Side-chain variation in a minibinder against a YCII-related domain

The target is a YCII-related domain-containing protein from Enterobacterales.

Target sequence: MLHAITLEYAGTKHELEKYIDAHKKWLAENIKQGRVVFAGPLEDGTGGFILAHGTESAAVVEMLSDDPFVHQGLVRVEIKTIEPAICSGHFYAGWAGEAKSL

Starting binder sequence: SKEEYEMIKKAIRNILLLAHAPKVDEKAKKELKELLKKMSPEIRARIFKIAKKDLSPEKYEKVIKILKSN

The two are predicted to dock like this:
């Protein structure tokens, strides 16, 4: 399963700046542990996007609950869980589940 | 306090589980109800203020409905 996560800013700039280093540390750890595939800011500046990999939505939620932005109420969380059906041959097979590689 | 902070984190974790699970997570529901009983009205209000920011109105209402059901 892949999980598309949007974190839309809900706190003030000052509040976000207070926790940004802790948020980045949390993100880096989850990338190192293989739970996060990639993350980046939204182009319109309204928040960030995270692509996570895991078998269960509960594991993704547990990961998100440790994010200081989340448990301080500084972002709005949206999660869309995707069963990969089709992927590029350039996409790492370990993240593709049973998707058909084209 | 430190204990208060950890209780808030646990409550938020369970709220997120209830909001985003395809089925009602009965363990999360039970744990959240137990946590809320231990809290002052002030701490409960803080938790739901955070949850209202973390969730869309639709997801927040879903969690409220689950907590009202028995």
């Amino acid at each position: 399963m892949l999980h598309a996560i949007t974190l839309e800013y809900a706190g003030t700039k000052h509040e976000l700046e207070k926790y940004i280093d802790a948020h980045k540390k949390w993100l880096a750890e989850n990338i190192k542990q293989g739970r996060v595939v990639f993350a980046g800011p939204l182009e319109d500046g309204t928040g960030g996007f995270i692509l996570a990999h895991g078998t269960e939505s509960a594991a993704v939620v547990e990961m998100l609950s440790d994010d200081p932005f989340v448990h301080q109420g500084l972002v709005r969380v949206e999660i869309k869980t995707i069963e990969p059906a089709i992927c590029s041959g350039h996409f790492y097979a370990g993240w593709a589940g049973e998707a058909k590689s084209l | 306090s430190k204990e208060e902070y950890e209780m808030i984190k646990k409550a938020i974790r369970n709220i997120l589980l209830l909001a985003h699970a395809p089925k009602v997570d009965e363990k999360a529901k039970k744990e959240l109800k137990e946590l809320l009983k231990k809290m002052s009205p002030e701490i409960r209000a803080r938790i739901f203020k955070i949850a209202k920011k973390d969730l869309s109105p639709e997801k927040y209402e879903k969690v409220i409905k689950i907590l009202k059901s028995n």

Every structure and outcome described here is a computed prediction, and none is an experimental result.

The first round makes the mutation S56M in a binder loop, where serine only grazes the target's R76 and E78. The binder is predicted to engage the target about as readily as before. Methionine lies against both strand residues, but the added contact seems to be worth little, and the starting sequence remains the working design.

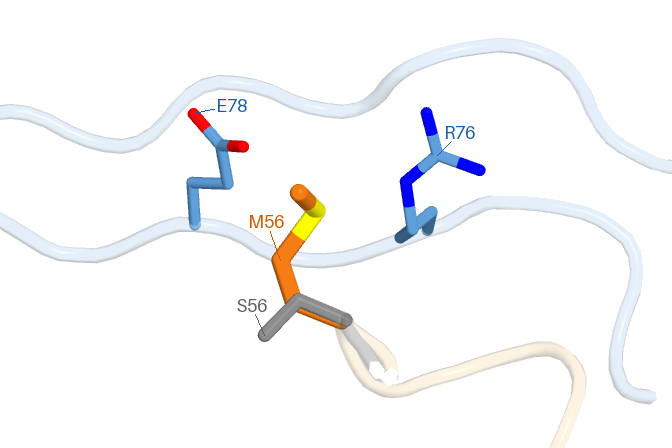
S56M beside target R76 and E78, with the old side chain gray, the new one orange and target residues blue. In every panel, a dashed line is a polar contact in that particular model; the text counts only contacts that most of the models share.

Round 2 introduces R13N in the binder's first helix, where arginine rests against target E62 and S65 and forms a salt bridge with E62. The mutation leaves the predicted hold on the target far looser. No reliable pose emerges, so contacts cannot explain the loss, although asparagine's low helix propensity may contribute. R13 stays.

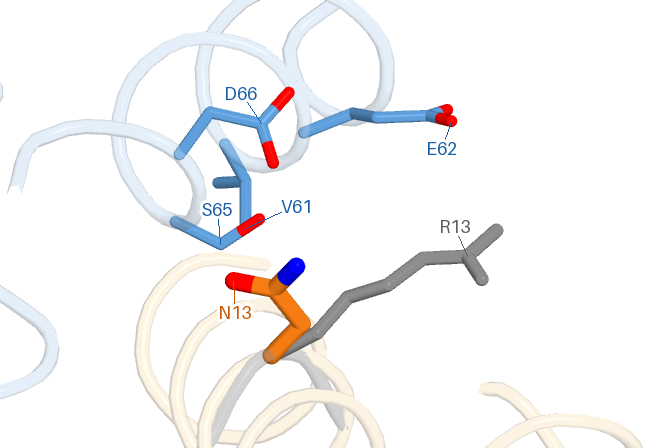
R13N laid onto the earlier design's pose, near target V61, E62, S65 and D66.

Round 3 combines I12Y and I50W. Binder I12 brushes target H71, while I50, in the third helix, lies against target Q72. The pair greatly weakens predicted binding and is dropped. The variant cannot be placed with confidence; two large rings may crowd the interface or the binder's own core, but neither can be blamed individually.

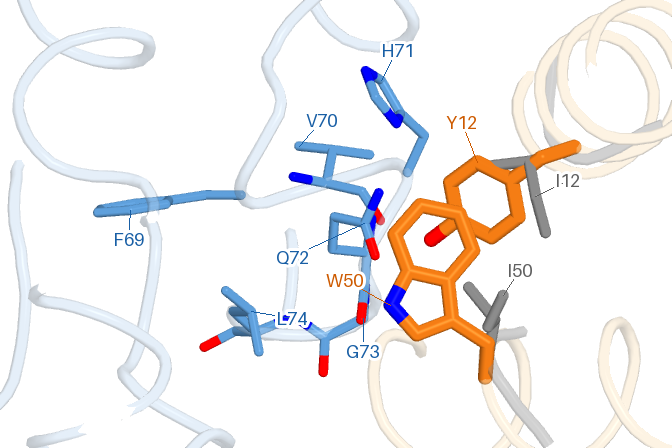
I12Y and I50W laid onto the earlier design's pose, near target V70, H71, Q72 and G73.

Round 4 tests L17I, at a first-helix leucine that touches target A58 and V61. Computed affinity stays about level. Isoleucine keeps V61 and lets go of A58, which suggests that the latter contact is dispensable. The working design retains leucine.

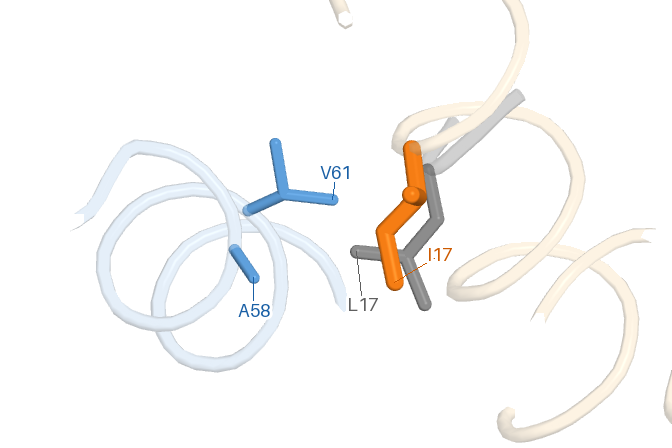
L17I beside target A58 and V61.

Round 5 makes D54Q in the third helix. The aspartate sits against target V70, and its backbone forms a hydrogen bond with that of target V77. In the modelled complex, the variant binds less favorably than the working design and is set aside. Glutamine preserves the backbone link and adds a hydrogen bond to the V70 backbone, but its longer, flexible polar side chain may fit the space poorly.

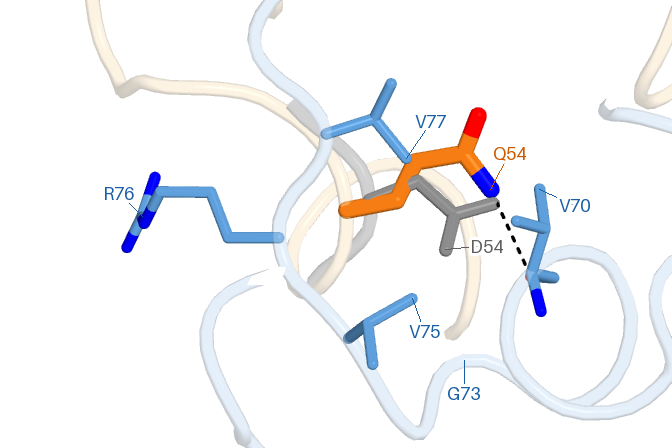
D54Q among target V70, G73, V75, R76 and V77.

Round 6 replaces the same aspartate, next to target V70 and V77, through D54L. With this mutation, binding is expected to strengthen greatly. Leucine keeps both the V70 contact and the backbone bond to V77, probably benefiting from placing a nonpolar group instead of a charge against valine. The binder's first helix also adjusts: I8 meets target H71, K9 trades H71 for a salt bridge with target E62, and the hydrogen bond between Y5 and H71 now involves backbone. D54L enters the working design.

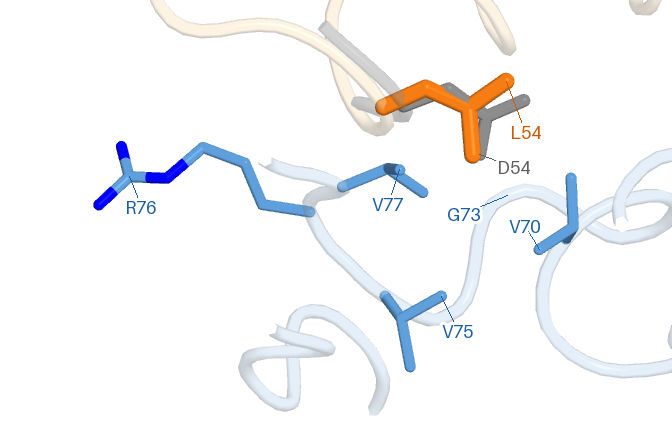
D54L among target V70, G73, V75, R76 and V77.

Round 7 reverses a charge with R13E, at an arginine that now touches target V61 and pairs with E62. The binder is predicted to bind much as it did. Glutamate keeps both neighbors and hydrogen-bonds to target S65, while binder Y5 and K9 gain hydrogen bonds to target D66 and S65, respectively. These may offset the lost salt bridges and the like charge beside E62. The mutation is not kept.

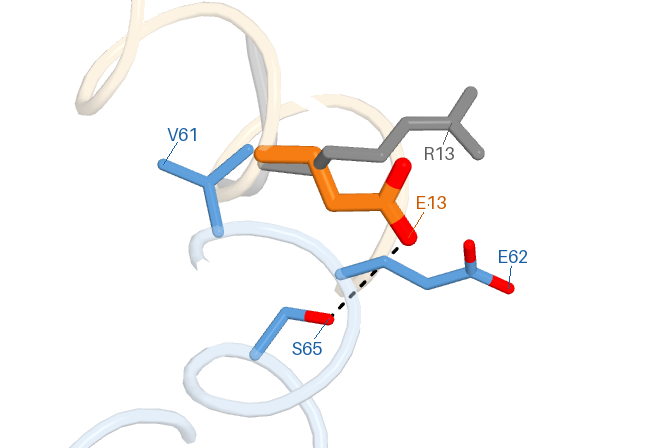
R13E beside target V61, E62 and S65.

Round 8 shortens a third-helix side chain with I47V, at a position with no lasting target contact. This leaves the computed hold far looser, and I47 stays. Valine makes no steady contact either, yet the first helix slips back toward its starting arrangement, with I8 leaving target H71 and K9 losing its salt bridge to target E62. The missing methyl group may be needed for the internal packing that positions the helices.

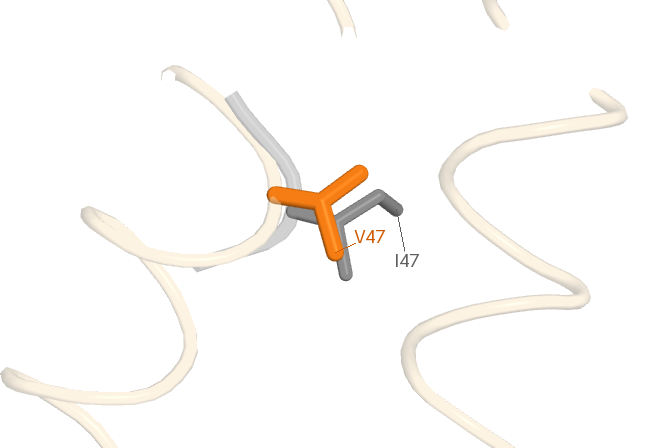
I47V, with no target residue close enough to be drawn.

Round 9 tries R13Y, again removing the arginine that lies against target V61 and E62. The mutation has little effect on predicted binding and is not adopted. Tyrosine covers the same residues without a salt bridge, further evidence that this charge pair is dispensable in the working design.

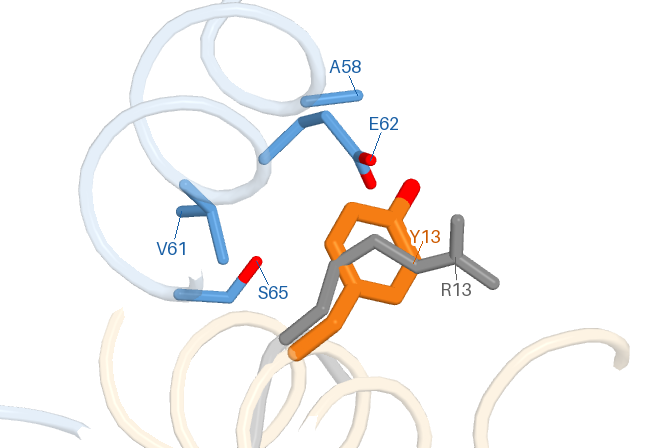
R13Y beside target A58, V61, E62 and S65.

Round 10 pairs H20L with L54Q. Binder H20 lies along target V77, E78 and I79 and hydrogen-bonds to the backbone of V77 and I79; L54 rests on target V70. Predicted affinity falls sharply, and both mutations are discarded. L20 retains only a contact with I79, while Q54 bonds to the V70 backbone and keeps the main-chain link to V77. Round 5 casts suspicion on glutamine, but the loss of histidine's hydrogen bonds could matter too.

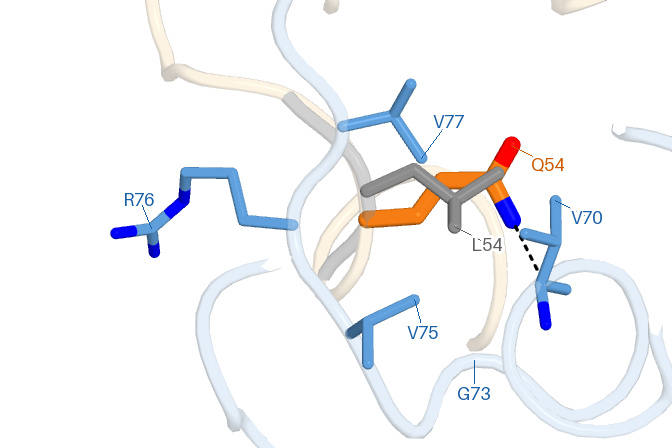
L54Q among target V70, G73, V75, R76 and V77.

Round 11 introduces I50H, where isoleucine now only skims target V70, H71 and G73. In the modelled complex, this variant binds less favorably than the working design. Histidine bonds to the H71 backbone and meets target Q72 and G73, while binder K53 loses its contact with G73. The new bond may not repay the cost of partly burying a polar ring, and I50 remains.

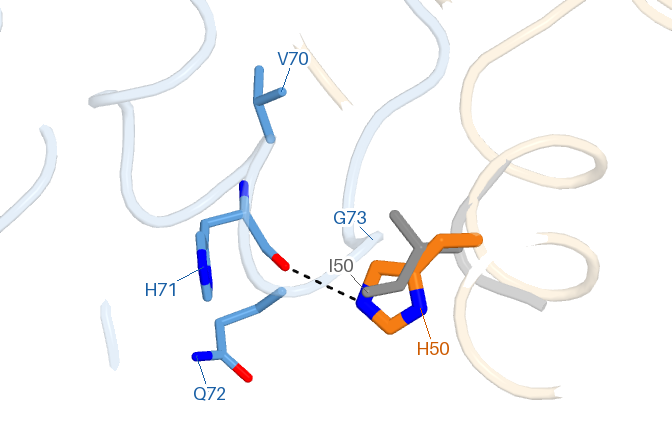
I50H beside target V70, H71, Q72 and G73.

Round 12 makes H20Y alone, changing the histidine that bonds to the backbone of target V77 and I79. With tyrosine in place, binding is expected to weaken greatly. The new residue bonds to V77 and touches I79, but loses the I79 hydrogen bond and the packing against V77 and E78. Histidine's smaller ring, with its two nitrogens, appears better matched to this strand and is retained.

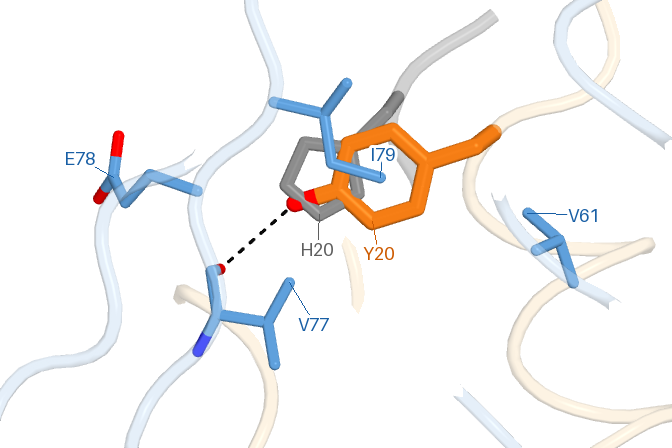
H20Y beside target V61, V77, E78 and I79.

Round 13 combines I8Y and L17I. Binder I8 leans on target H71, and L17 on target S57 and V61. The binder is now predicted to bind far less readily, so neither is kept. Y8 stays on H71 and bonds to its backbone, I17 holds only V61, and binder K9 loses its contacts with target E62 and S65. Since L17I is neutral in round 4, the bulky tyrosine is the likelier cause, though that comparison uses a different background.

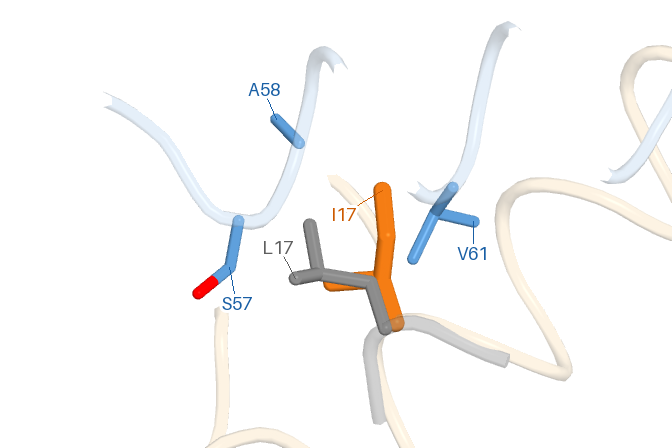
L17I beside target S57, A58 and V61.

Round 14 moves to the fourth helix with K59Q, at a lysine that forms a salt bridge with target E78. The predicted hold is left about as it was. Glutamine only brushes target V77 and E78, so the bridge seems to add little, as is common for charge pairs exposed to water. The working design is unchanged.

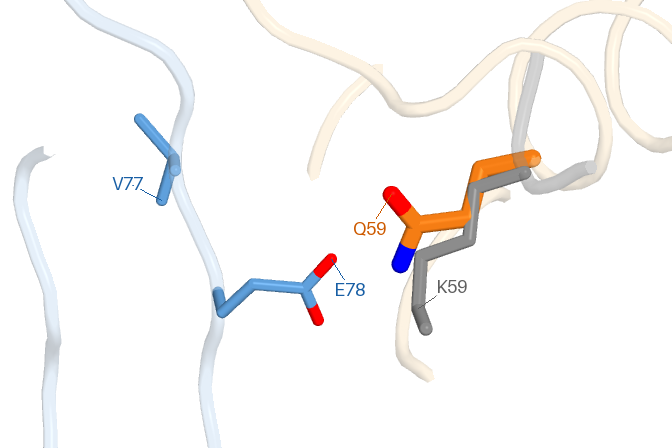
K59Q beside target V77 and E78.

Round 15 substitutes the same partner of target E78 through K59Y. The mutation greatly weakens computed binding and is rejected. Tyrosine finds no stable target contact, and the first helix rearranges as in round 8. The missing salt bridge is an insufficient explanation, because glutamine also lacks it; the ring may instead disturb how the binder folds or seats itself.

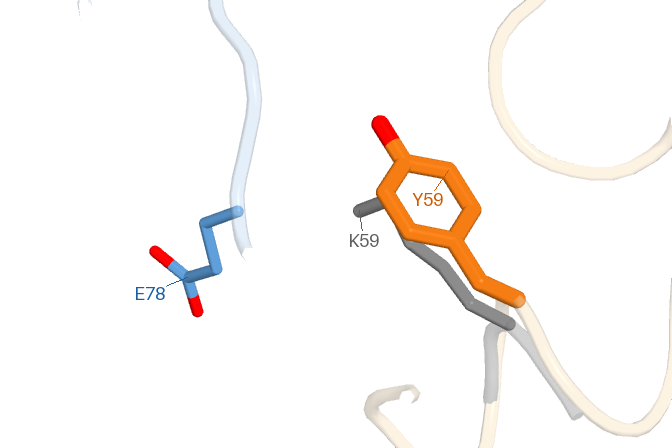
K59Y near target E78.

Round 16 tests R13F at the arginine facing target V61 and E62. Predicted affinity is essentially flat, and the mutation is not carried forward. Phenylalanine covers both residues and reaches target A58, but binder L17 loses target S57 and H20 loses its bond to target I79. The same losses accompany R13Y, so any gain from a ring here may be cancelled nearby.

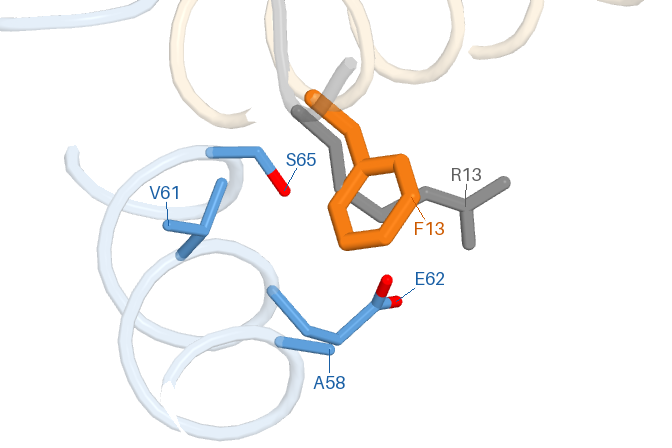
R13F beside target A58, V61, E62 and S65.

Round 17 makes K9R. The lysine forms salt bridges with target E62 and D66 and lies against S65 and D66. In the modelled complex, the variant binds more favorably than the working design. Arginine keeps the E62 bridge and the packing, gives up the D66 bridge and hydrogen-bonds to S65, while binder Y5 gains a bond to D66. Its broad guanidinium group probably suits this cluster of polar residues. K9R joins the working design.

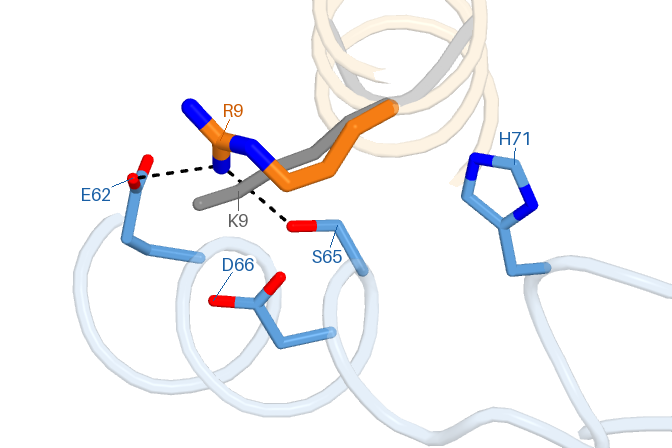
K9R beside target E62, S65, D66 and H71.

Round 18 pairs R13A with L54N. Binder R13 touches target V61 and bridges to E62, while L54 lies against target V70 and V75 and shares a backbone bond with V77. When both are applied, binding is expected to strengthen. Alanine still touches V61 and E62, and asparagine keeps the V77 link while bonding to the backbone of V70 and V75. The short amide may fit where glutamine's longer one does not, and alanine may steady the first helix, but their contributions cannot be separated. Both are carried forward.

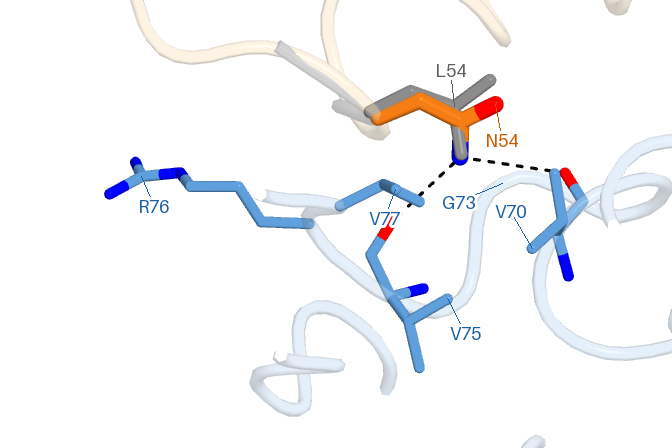
L54N among target V70, G73, V75, R76 and V77.

Round 19 introduces R9T, at the arginine that engages target E62, S65 and D66. The binder is now predicted to bind less readily. Threonine touches S65, makes a backbone hydrogen bond with it and bonds to target H71, but no longer reaches either acidic residue. Length and positive charge both seem useful here, and R9 stays.

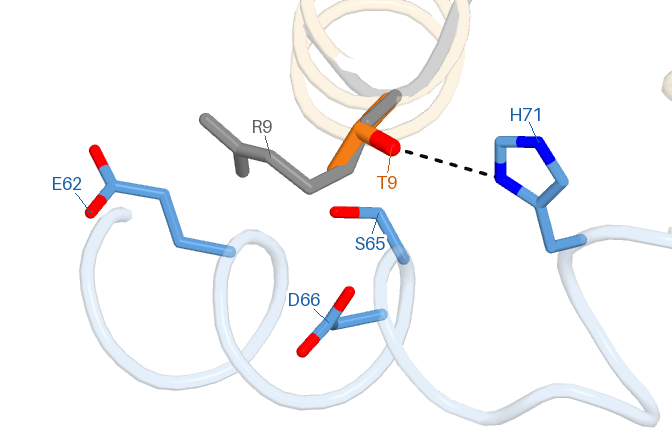
R9T beside target E62, S65, D66 and H71.

The best design overall is that of round 18, which differs from the start by K9R, R13A and D54N. It is predicted to bind far better than the starting design, and its interface is modelled with confidence.

Final binder sequence: SKEEYEMIRKAIANILLLAHAPKVDEKAKKELKELLKKMSPEIRARIFKIAKKNLSPEKYEKVIKILKSN

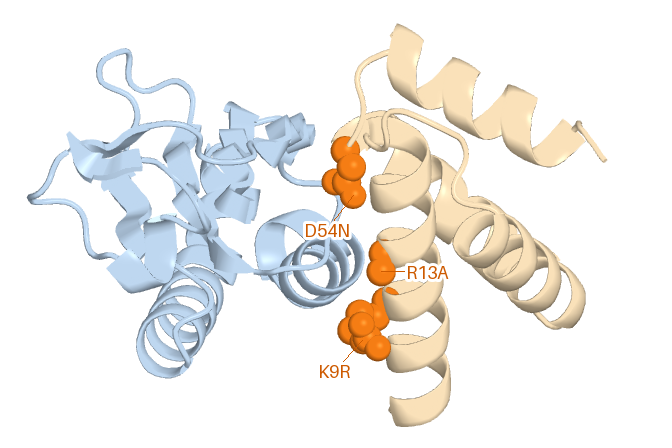
The final complex, with the target pale blue, the binder pale orange and the side chains that differ from the start as orange spheres.

The predictions favor a binder that engages both the target's helical surface around E62 to H71 and the backbone of its strand from V75 to I79. On the strand side, they favor histidine at binder position 20 and an uncharged residue of suitable length at 54: leucine for packing or, in combination with A13, asparagine for backbone hydrogen bonds. On the helical side, they favor arginine at 9 against target E62, S65 and D66. In the best design, binder Y5, I8, I12 and I50 surround target H71, and L16 and L17 cover target V61.

Once L54 is present, position 13 accepts acidic and aromatic side chains, although asparagine there fares very poorly in the starting background. The predictions argue against aspartate or glutamine at 54, tyrosine at 20 or 59, histidine at 50 and threonine at 9. Large rings at 8, 12 and 50 are suspect, though tested only within paired mutations. Finally, the predictions favor keeping I47, which appears to support the interface without steadily touching the target.